Researcher: The target is a NifU family protein from Actinomycetota, possibly a single domain of it: MSGRRQPDIESVVSALHPFSSGLEADGYTLQVGLADGEGLCVEIVAGPEACEDCLIPKEMFTQMIVSTLDSKGLAFERVTLVYPNDRN

The starting design is a 67-residue minibinder: PSRELIEEIFEFINREEFNPNDSSLEILADFLADHVSYEDFRELYNEVRHKSSAFFFLLFREFEERQ

The two are predicted to dock like this:
Amino acid sequence: MSGRRQPDIESVVSALHPFSSGLEADGYTLQVGLADGEGLCVEIVAGPEACEDCLIPKEMFTQMIVSTLDSKGLAFERVTLVYPNDRN
Amino acid sequence: PSRELIEEIFEFINREEFNPNDSSLEILADFLADHVSYEDFRELYNEVRHKSSAFFFLLFREFEERQ
């Protein structure tokens, strides 16, 4: 059933746990979702008491995420990071 | 991870107007310790020779704890 060699969401969540754990201390939740075409979407959701100045710069954090997934054999063709302020 | 990313992380950490809290520092230190060997980190640290020792003290401790 799951013998295909495609990264699943649970493996990605486990690989990114050090990031999600630290973000939760700052009031942010890290959510992952699979996108079309073997893409990964990582969304950072701000809670009611999220620390506005606590986030690592988006491009830097994107590269950190990509590097971490690559090191664990979970590479994606595309990784998109969405920050809470991207709407405007 | 590329050398350029590692250098960018060091620049970010050393900026006074960006004061990452303890959580962000822990994320960055954990990432560096997982992806950069102690030898490569020591070489990069020697190249930058920054005035702030507090963060680098914590980062060196992360490397030692992983031994």

Where is the site?

Modeller: It spans helical target residues from P18 to D26 and from M60 to S71, plus the loop from D53 to P57. All structures and binding effects here are computed, not measured. Replacements are always in the binder, and the residues they touch are the target's. Each candidate is compared with the parent sequence, the best design so far.

Researcher: Loop residue N21 hydrogen-bonds to D26 and touches C54. On helix 2, I27 meets F19, G22 and I56, and L28 meets I56 and M64. Your verdict on N21->E, I27->K and L28->M: tighter, looser or the same?

Modeller: Much looser, by prediction, with no reliable pose. Burying lysine, or placing glutamate beside the target's acidic D26, could be responsible.

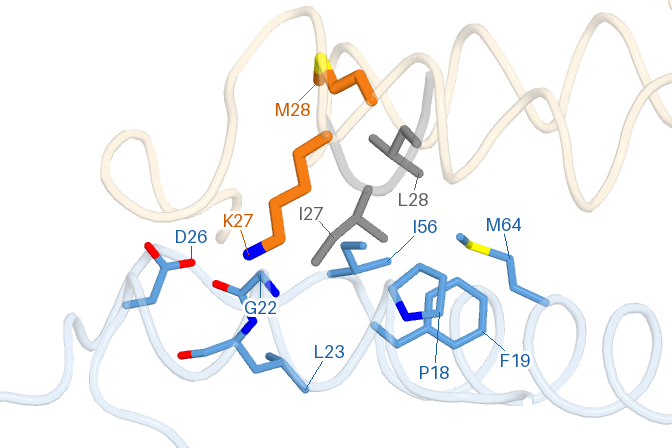
I27->K and L28->M overlaid on the parent pose near target F19, I56 and M64, with old side chains gray, new ones orange and target residues blue. Each close-up shows one of several predicted models, with close polar atoms joined by dashes; the text follows the consensus of the predictions, so the two can differ.

Researcher: On helix 1, L5 touches Q63 and M64, and F12 touches P57 and M60. Could L5->V, F12->L and L28->I give a tighter hold?

Modeller: No, the predicted hold stays similar, so the parent sequence stands. V5 keeps Q63, L12 meets E59 and M60, and I28 adds M60. Contacts elsewhere come and go, so these hydrophobic exchanges may balance out.

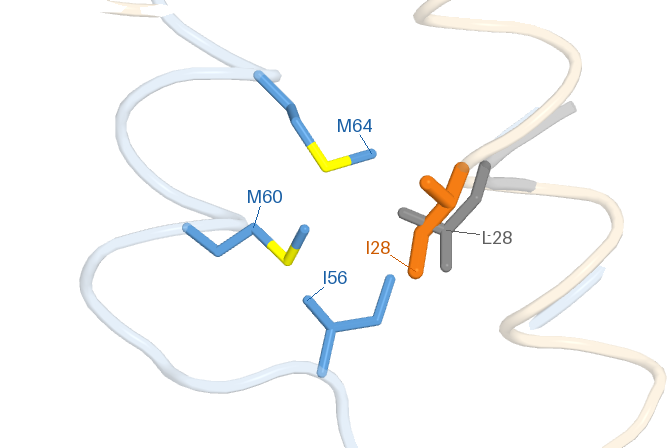
L28->I beside target I56, M60 and M64.

Researcher: F31, on helix 2, rests against F19, M64 and S67. Would I27->K with F31->M make a stronger or weaker binder?

Modeller: Far weaker in the model, with no trustworthy placement. Both I27->K candidates fare badly, suggesting that charge suits this hydrophobic spot poorly, though neither isolates it.

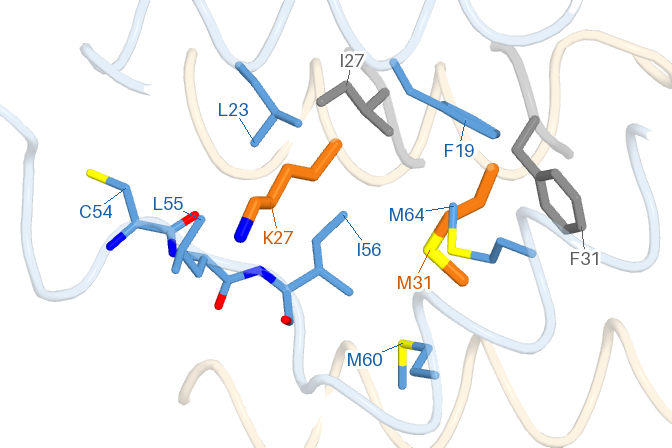
I27->K and F31->M overlaid on the parent pose near target F19, I56 and M64.

Researcher: Returning to those hydrophobic contacts, is binding increased, decreased or unchanged by L5->Y, F12->Y and I27->A?

Modeller: Predicted binding is greatly decreased, and the pose is uncertain. Alanine may leave a hollow against target F19 and I56, or the tyrosines may fit badly.

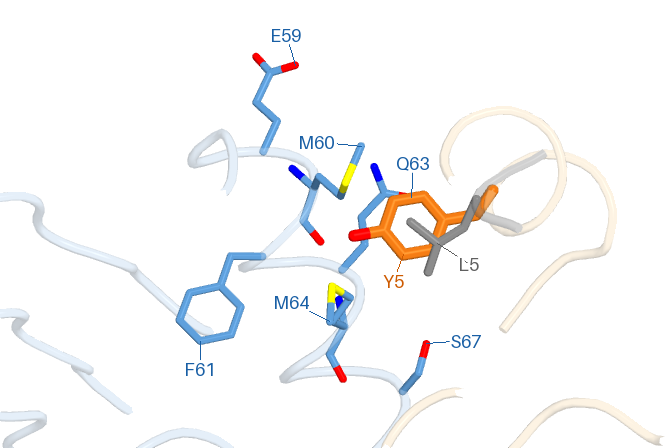
L5->Y overlaid on the parent pose near target M60, Q63 and M64.

Researcher: Are F12->W, beside target P57 and M60, and N21->S, beside target D26, likely to be harmful?

Modeller: No, they are predicted to help, and both enter the parent sequence. W12 also reaches I56, S21 preserves the D26 hydrogen bond and C54 contact, and L5 gains M60. The larger ring plausibly covers more of the target loop, though either replacement could contribute.

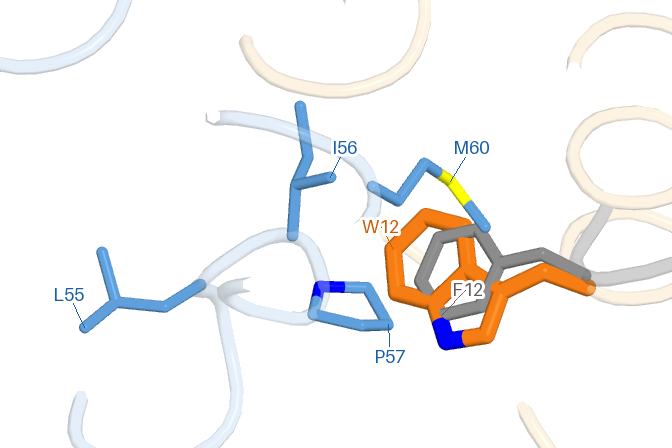
F12->W beside target L55, I56, P57 and M60.

Researcher: S2, in the opening loop, grazes Q63, while L5 now contacts M60 and Q63. Tighter, looser or the same with S2->A and L5->I?

Modeller: Looser, as modelled. A2 has no lasting contact and I5 only brushes Q63 and S67, although binder S23 gains a hydrogen bond to D26. Isoleucine's branching may keep it from reaching target M60.

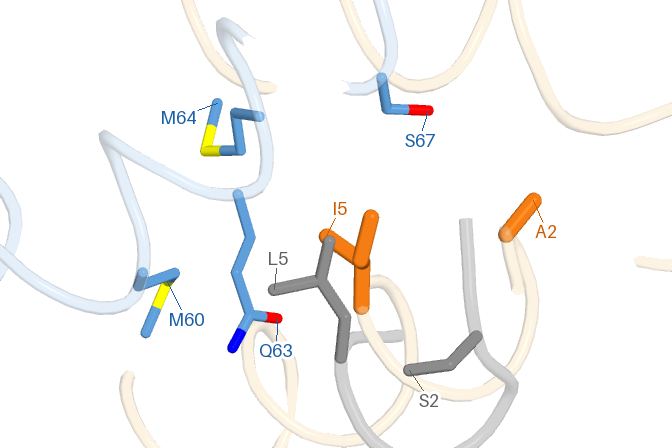
L5->I and S2->A with target M60, Q63 and S67.

Researcher: I9, on helix 1, lies against M60 and M64, and F31 also covers M64. Could I9->F and F31->D tighten the hold?

Modeller: No, a far looser hold is expected, and no dependable pose emerges. Aspartate against target F19 and M64 is probably costly, and F9 may add crowding.

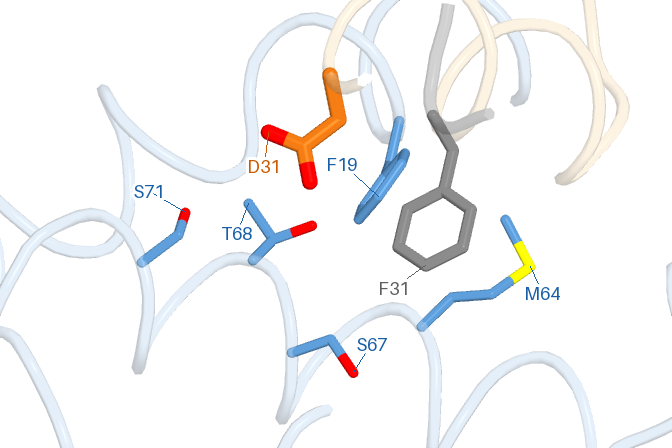
F31->D overlaid on the parent pose near target F19, M64 and S67.

Researcher: The terminal P1 skims S67, and H35 on helix 2 contacts S67 and T68. Stronger or weaker with P1->L, I9->V and H35->N?

Modeller: Much weaker, by prediction. L1 finds no stable partner, V9 loses M64, N35 only grazes S67, T68 and S71, and L5 loses M60. The smaller side chains at 9 and 35 probably thin the packing along the target helix.

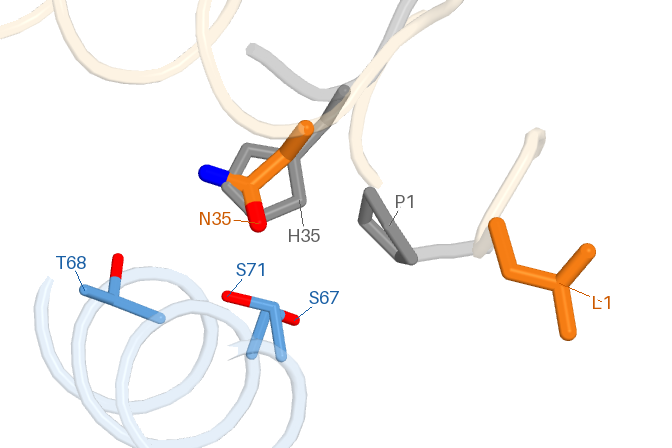
H35->N and P1->L with target S67, T68 and S71.

Researcher: P1 and F31 both border target S67. Are P1->A and F31->L likely to harm binding?

Modeller: Yes, the predicted harm is severe, leaving no credible pose. Since P1 contributes little contact, I suspect leucine cannot fill the ring's space.

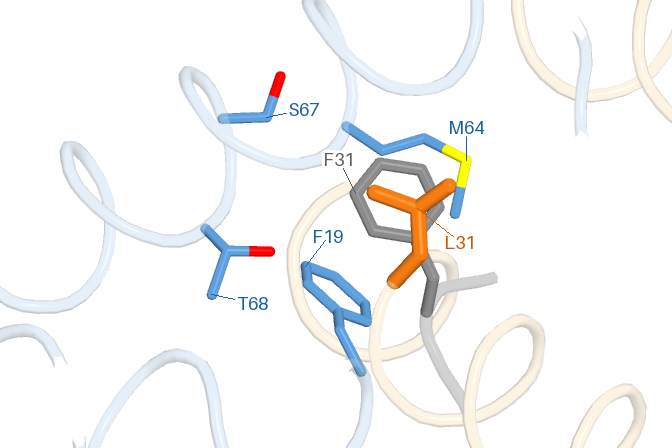
F31->L overlaid on the parent pose near target F19, M64 and S67.

Researcher: S24, on helix 2, hydrogen-bonds to the backbone of C54. What is your verdict on S24->G with L28->M and F31->Y?

Modeller: Looser in the model. G24 loses that bond and merely brushes D26. M28 and Y31 retain their partners, with Y31 hydrogen-bonding to S67, while L5 loses M60. Losing the serine anchor, perhaps with a more flexible helix, may outweigh the new bond.

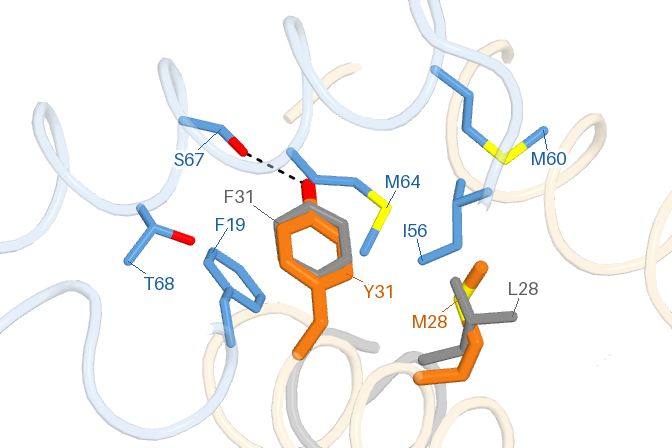
F31->Y and L28->M beside target F19, I56, M64 and S67.

Researcher: P1 and S2 sit at the fringe, while L28 lies against I56 and M64. Could P1->V, S2->G and L28->R give a tighter hold?

Modeller: No, the computed hold is far looser, with no settled placement. Arginine's charge among hydrophobic neighbours is the likeliest cause.

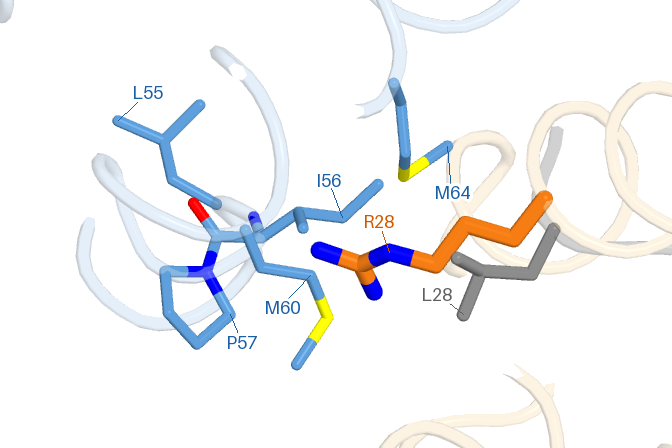
L28->R overlaid on the parent pose near target I56, M60 and M64.

Researcher: E8, on helix 1, only just reaches M60 and Q63. Would E8->L with L28->N be stronger or weaker?

Modeller: Far weaker, the prediction says, and the pose is unreliable. Asparagine probably lacks hydrogen-bond partners between target I56 and M64.

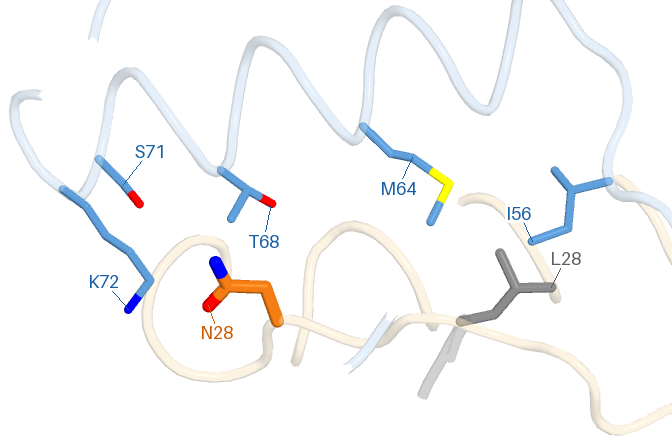
L28->N overlaid on the parent pose near target I56 and M64.

Researcher: Classify the effect on binding of L5->W, beside target M60 and Q63, with S24->D, at the bond to target C54.

Modeller: Sharply decreased, as computed, with no convincing pose. Tryptophan may be too bulky, and charged aspartate cannot donate a hydrogen bond as serine can.

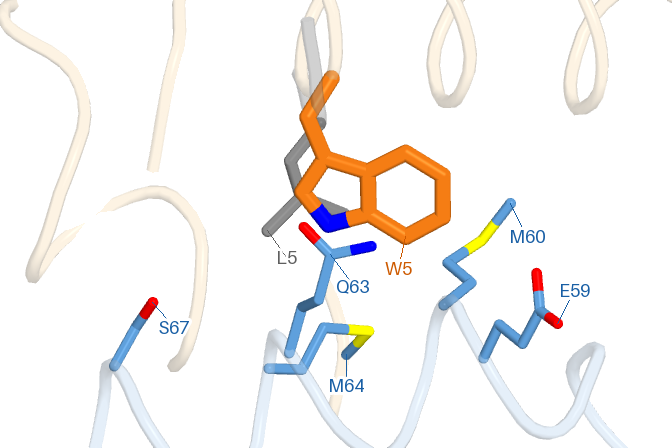
L5->W overlaid on the parent pose near target M60, Q63 and M64.

Researcher: S23, on helix 2, sits against G22. Binder P20, in a loop, and F56, on helix 4, have no regular target contact. Are P20->I, S23->A and F56->L likely to be harmful?

Modeller: No, they are predicted to be beneficial, and all join the parent sequence. A23 still meets G22, and I20 and L56 gain no steady partners, so contacts don't explain the gain. Alanine may stabilize the helix.

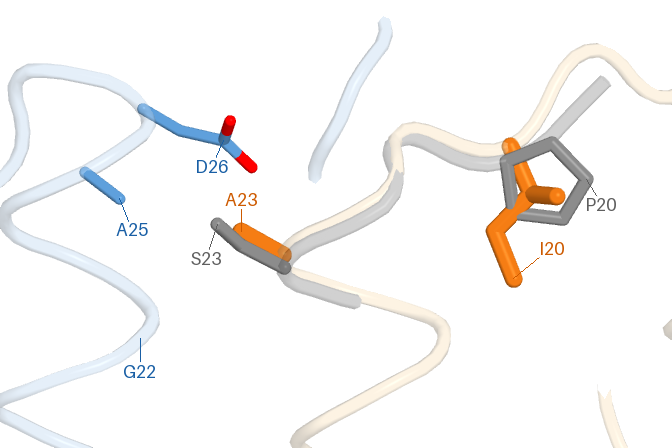
S23->A and P20->I with target G22, A25 and D26.

Researcher: L5 now touches Q63 and M64, and D30 on helix 2 touches P18. Tighter, looser or the same with L5->E, D30->E and F31->Y?

Modeller: Looser, by prediction. E30 keeps P18 and Y31 adds a hydrogen bond to S67, but E5 only skims Q63 and S67, and I9 loses M64. Poorer helix 1 packing may explain it, though the tyrosine could also cost something.

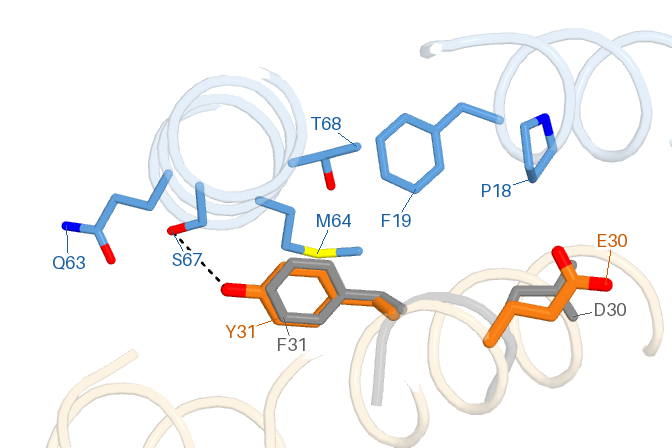
F31->Y and D30->E beside target P18, F19, M64 and S67.

Researcher: I13 and E16, on helix 1, lack persistent target contacts. Could I13->V and E16->K tighten the hold?

Modeller: Yes, the modelled hold is tighter, and both pass into the parent sequence. V13 stays out of contact, while K16 forms a salt bridge with D53 and hydrogen-bonds to its backbone. That pairing plausibly outweighs P1 losing S67, and L5 and I9 losing M64.

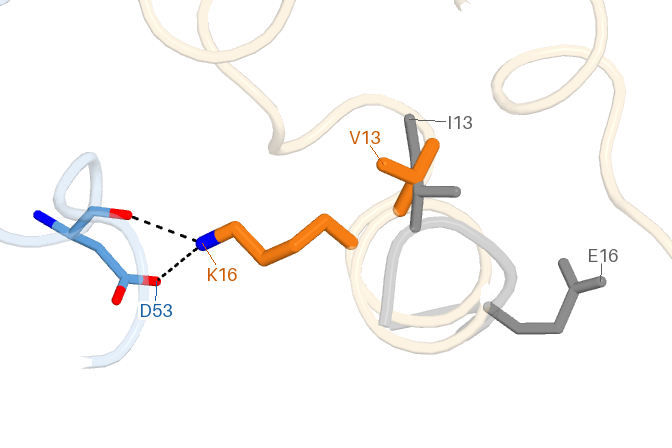
E16->K and I13->V with target D53, the old binder overlaid on the new pose.

Researcher: L5 contacts M60 and Q63, K16 pairs with D53, and L28 meets I56 and M64. Stronger or weaker with L5->F, K16->L and L28->F?

Modeller: Much weaker, as modelled. F5 adds M64, and F28 and E8 gain M60, but L16 abandons D53 and W12 loses I56. The extra packing apparently cannot repay the lost salt bridge, and F28 may crowd the tryptophan.

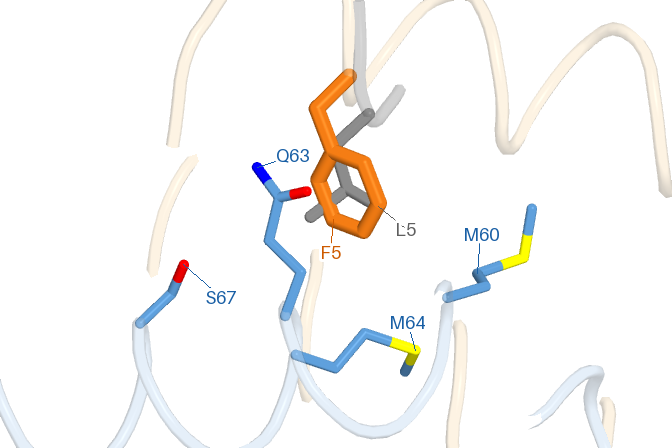
L5->F beside target M60, Q63 and M64.

Researcher: Which design is best overall?

Modeller: The one carrying F12->W, I13->V, E16->K, P20->I, N21->S, S23->A and F56->L. It is predicted to bind far better than the start, with a confidently modelled interface: PSRELIEEIFEWVNRKEFNISDASLEILADFLADHVSYEDFRELYNEVRHKSSAFLFLLFREFEERQ

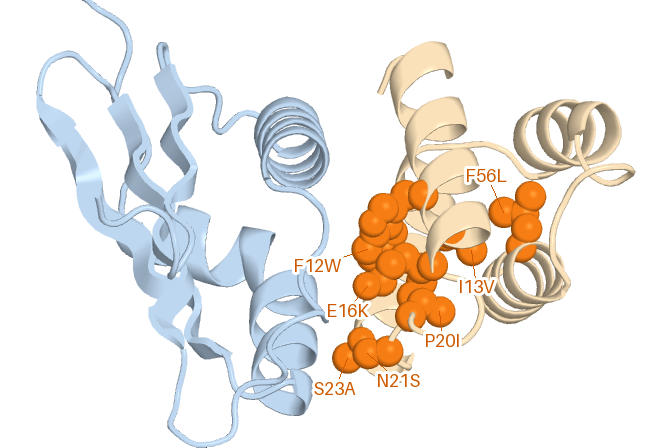
The final complex, with the target pale blue, the binder pale orange and side chains changed from the start as orange spheres.

Researcher: What does this target want from a binder?

Modeller: The predictions favor a hydrophobic centre on helix 2: I27 against F19, G22 and I56, leucine or perhaps isoleucine at 28 against I56 and M64, and the F31 ring against F19, M64 and S67. On helix 1, they favor aliphatic L5 and I9 over M60, and a broad W12 ring over L55, I56, P57 and M60.

At the rim, they favor a positive K16 for D53, small hydrogen-bonding S21 and S24 for D26 and the C54 backbone, a small A23 against G22, and H35 against S67 and T68.

Because replacements come in groups, individual effects remain inferences. Still, the predictions argue against charged or strongly polar side chains at binder positions 27, 28 and 31, against shrinking 27 or 31, and against aromatic bulk at 5. They also discourage trading the polar anchors for extra packing.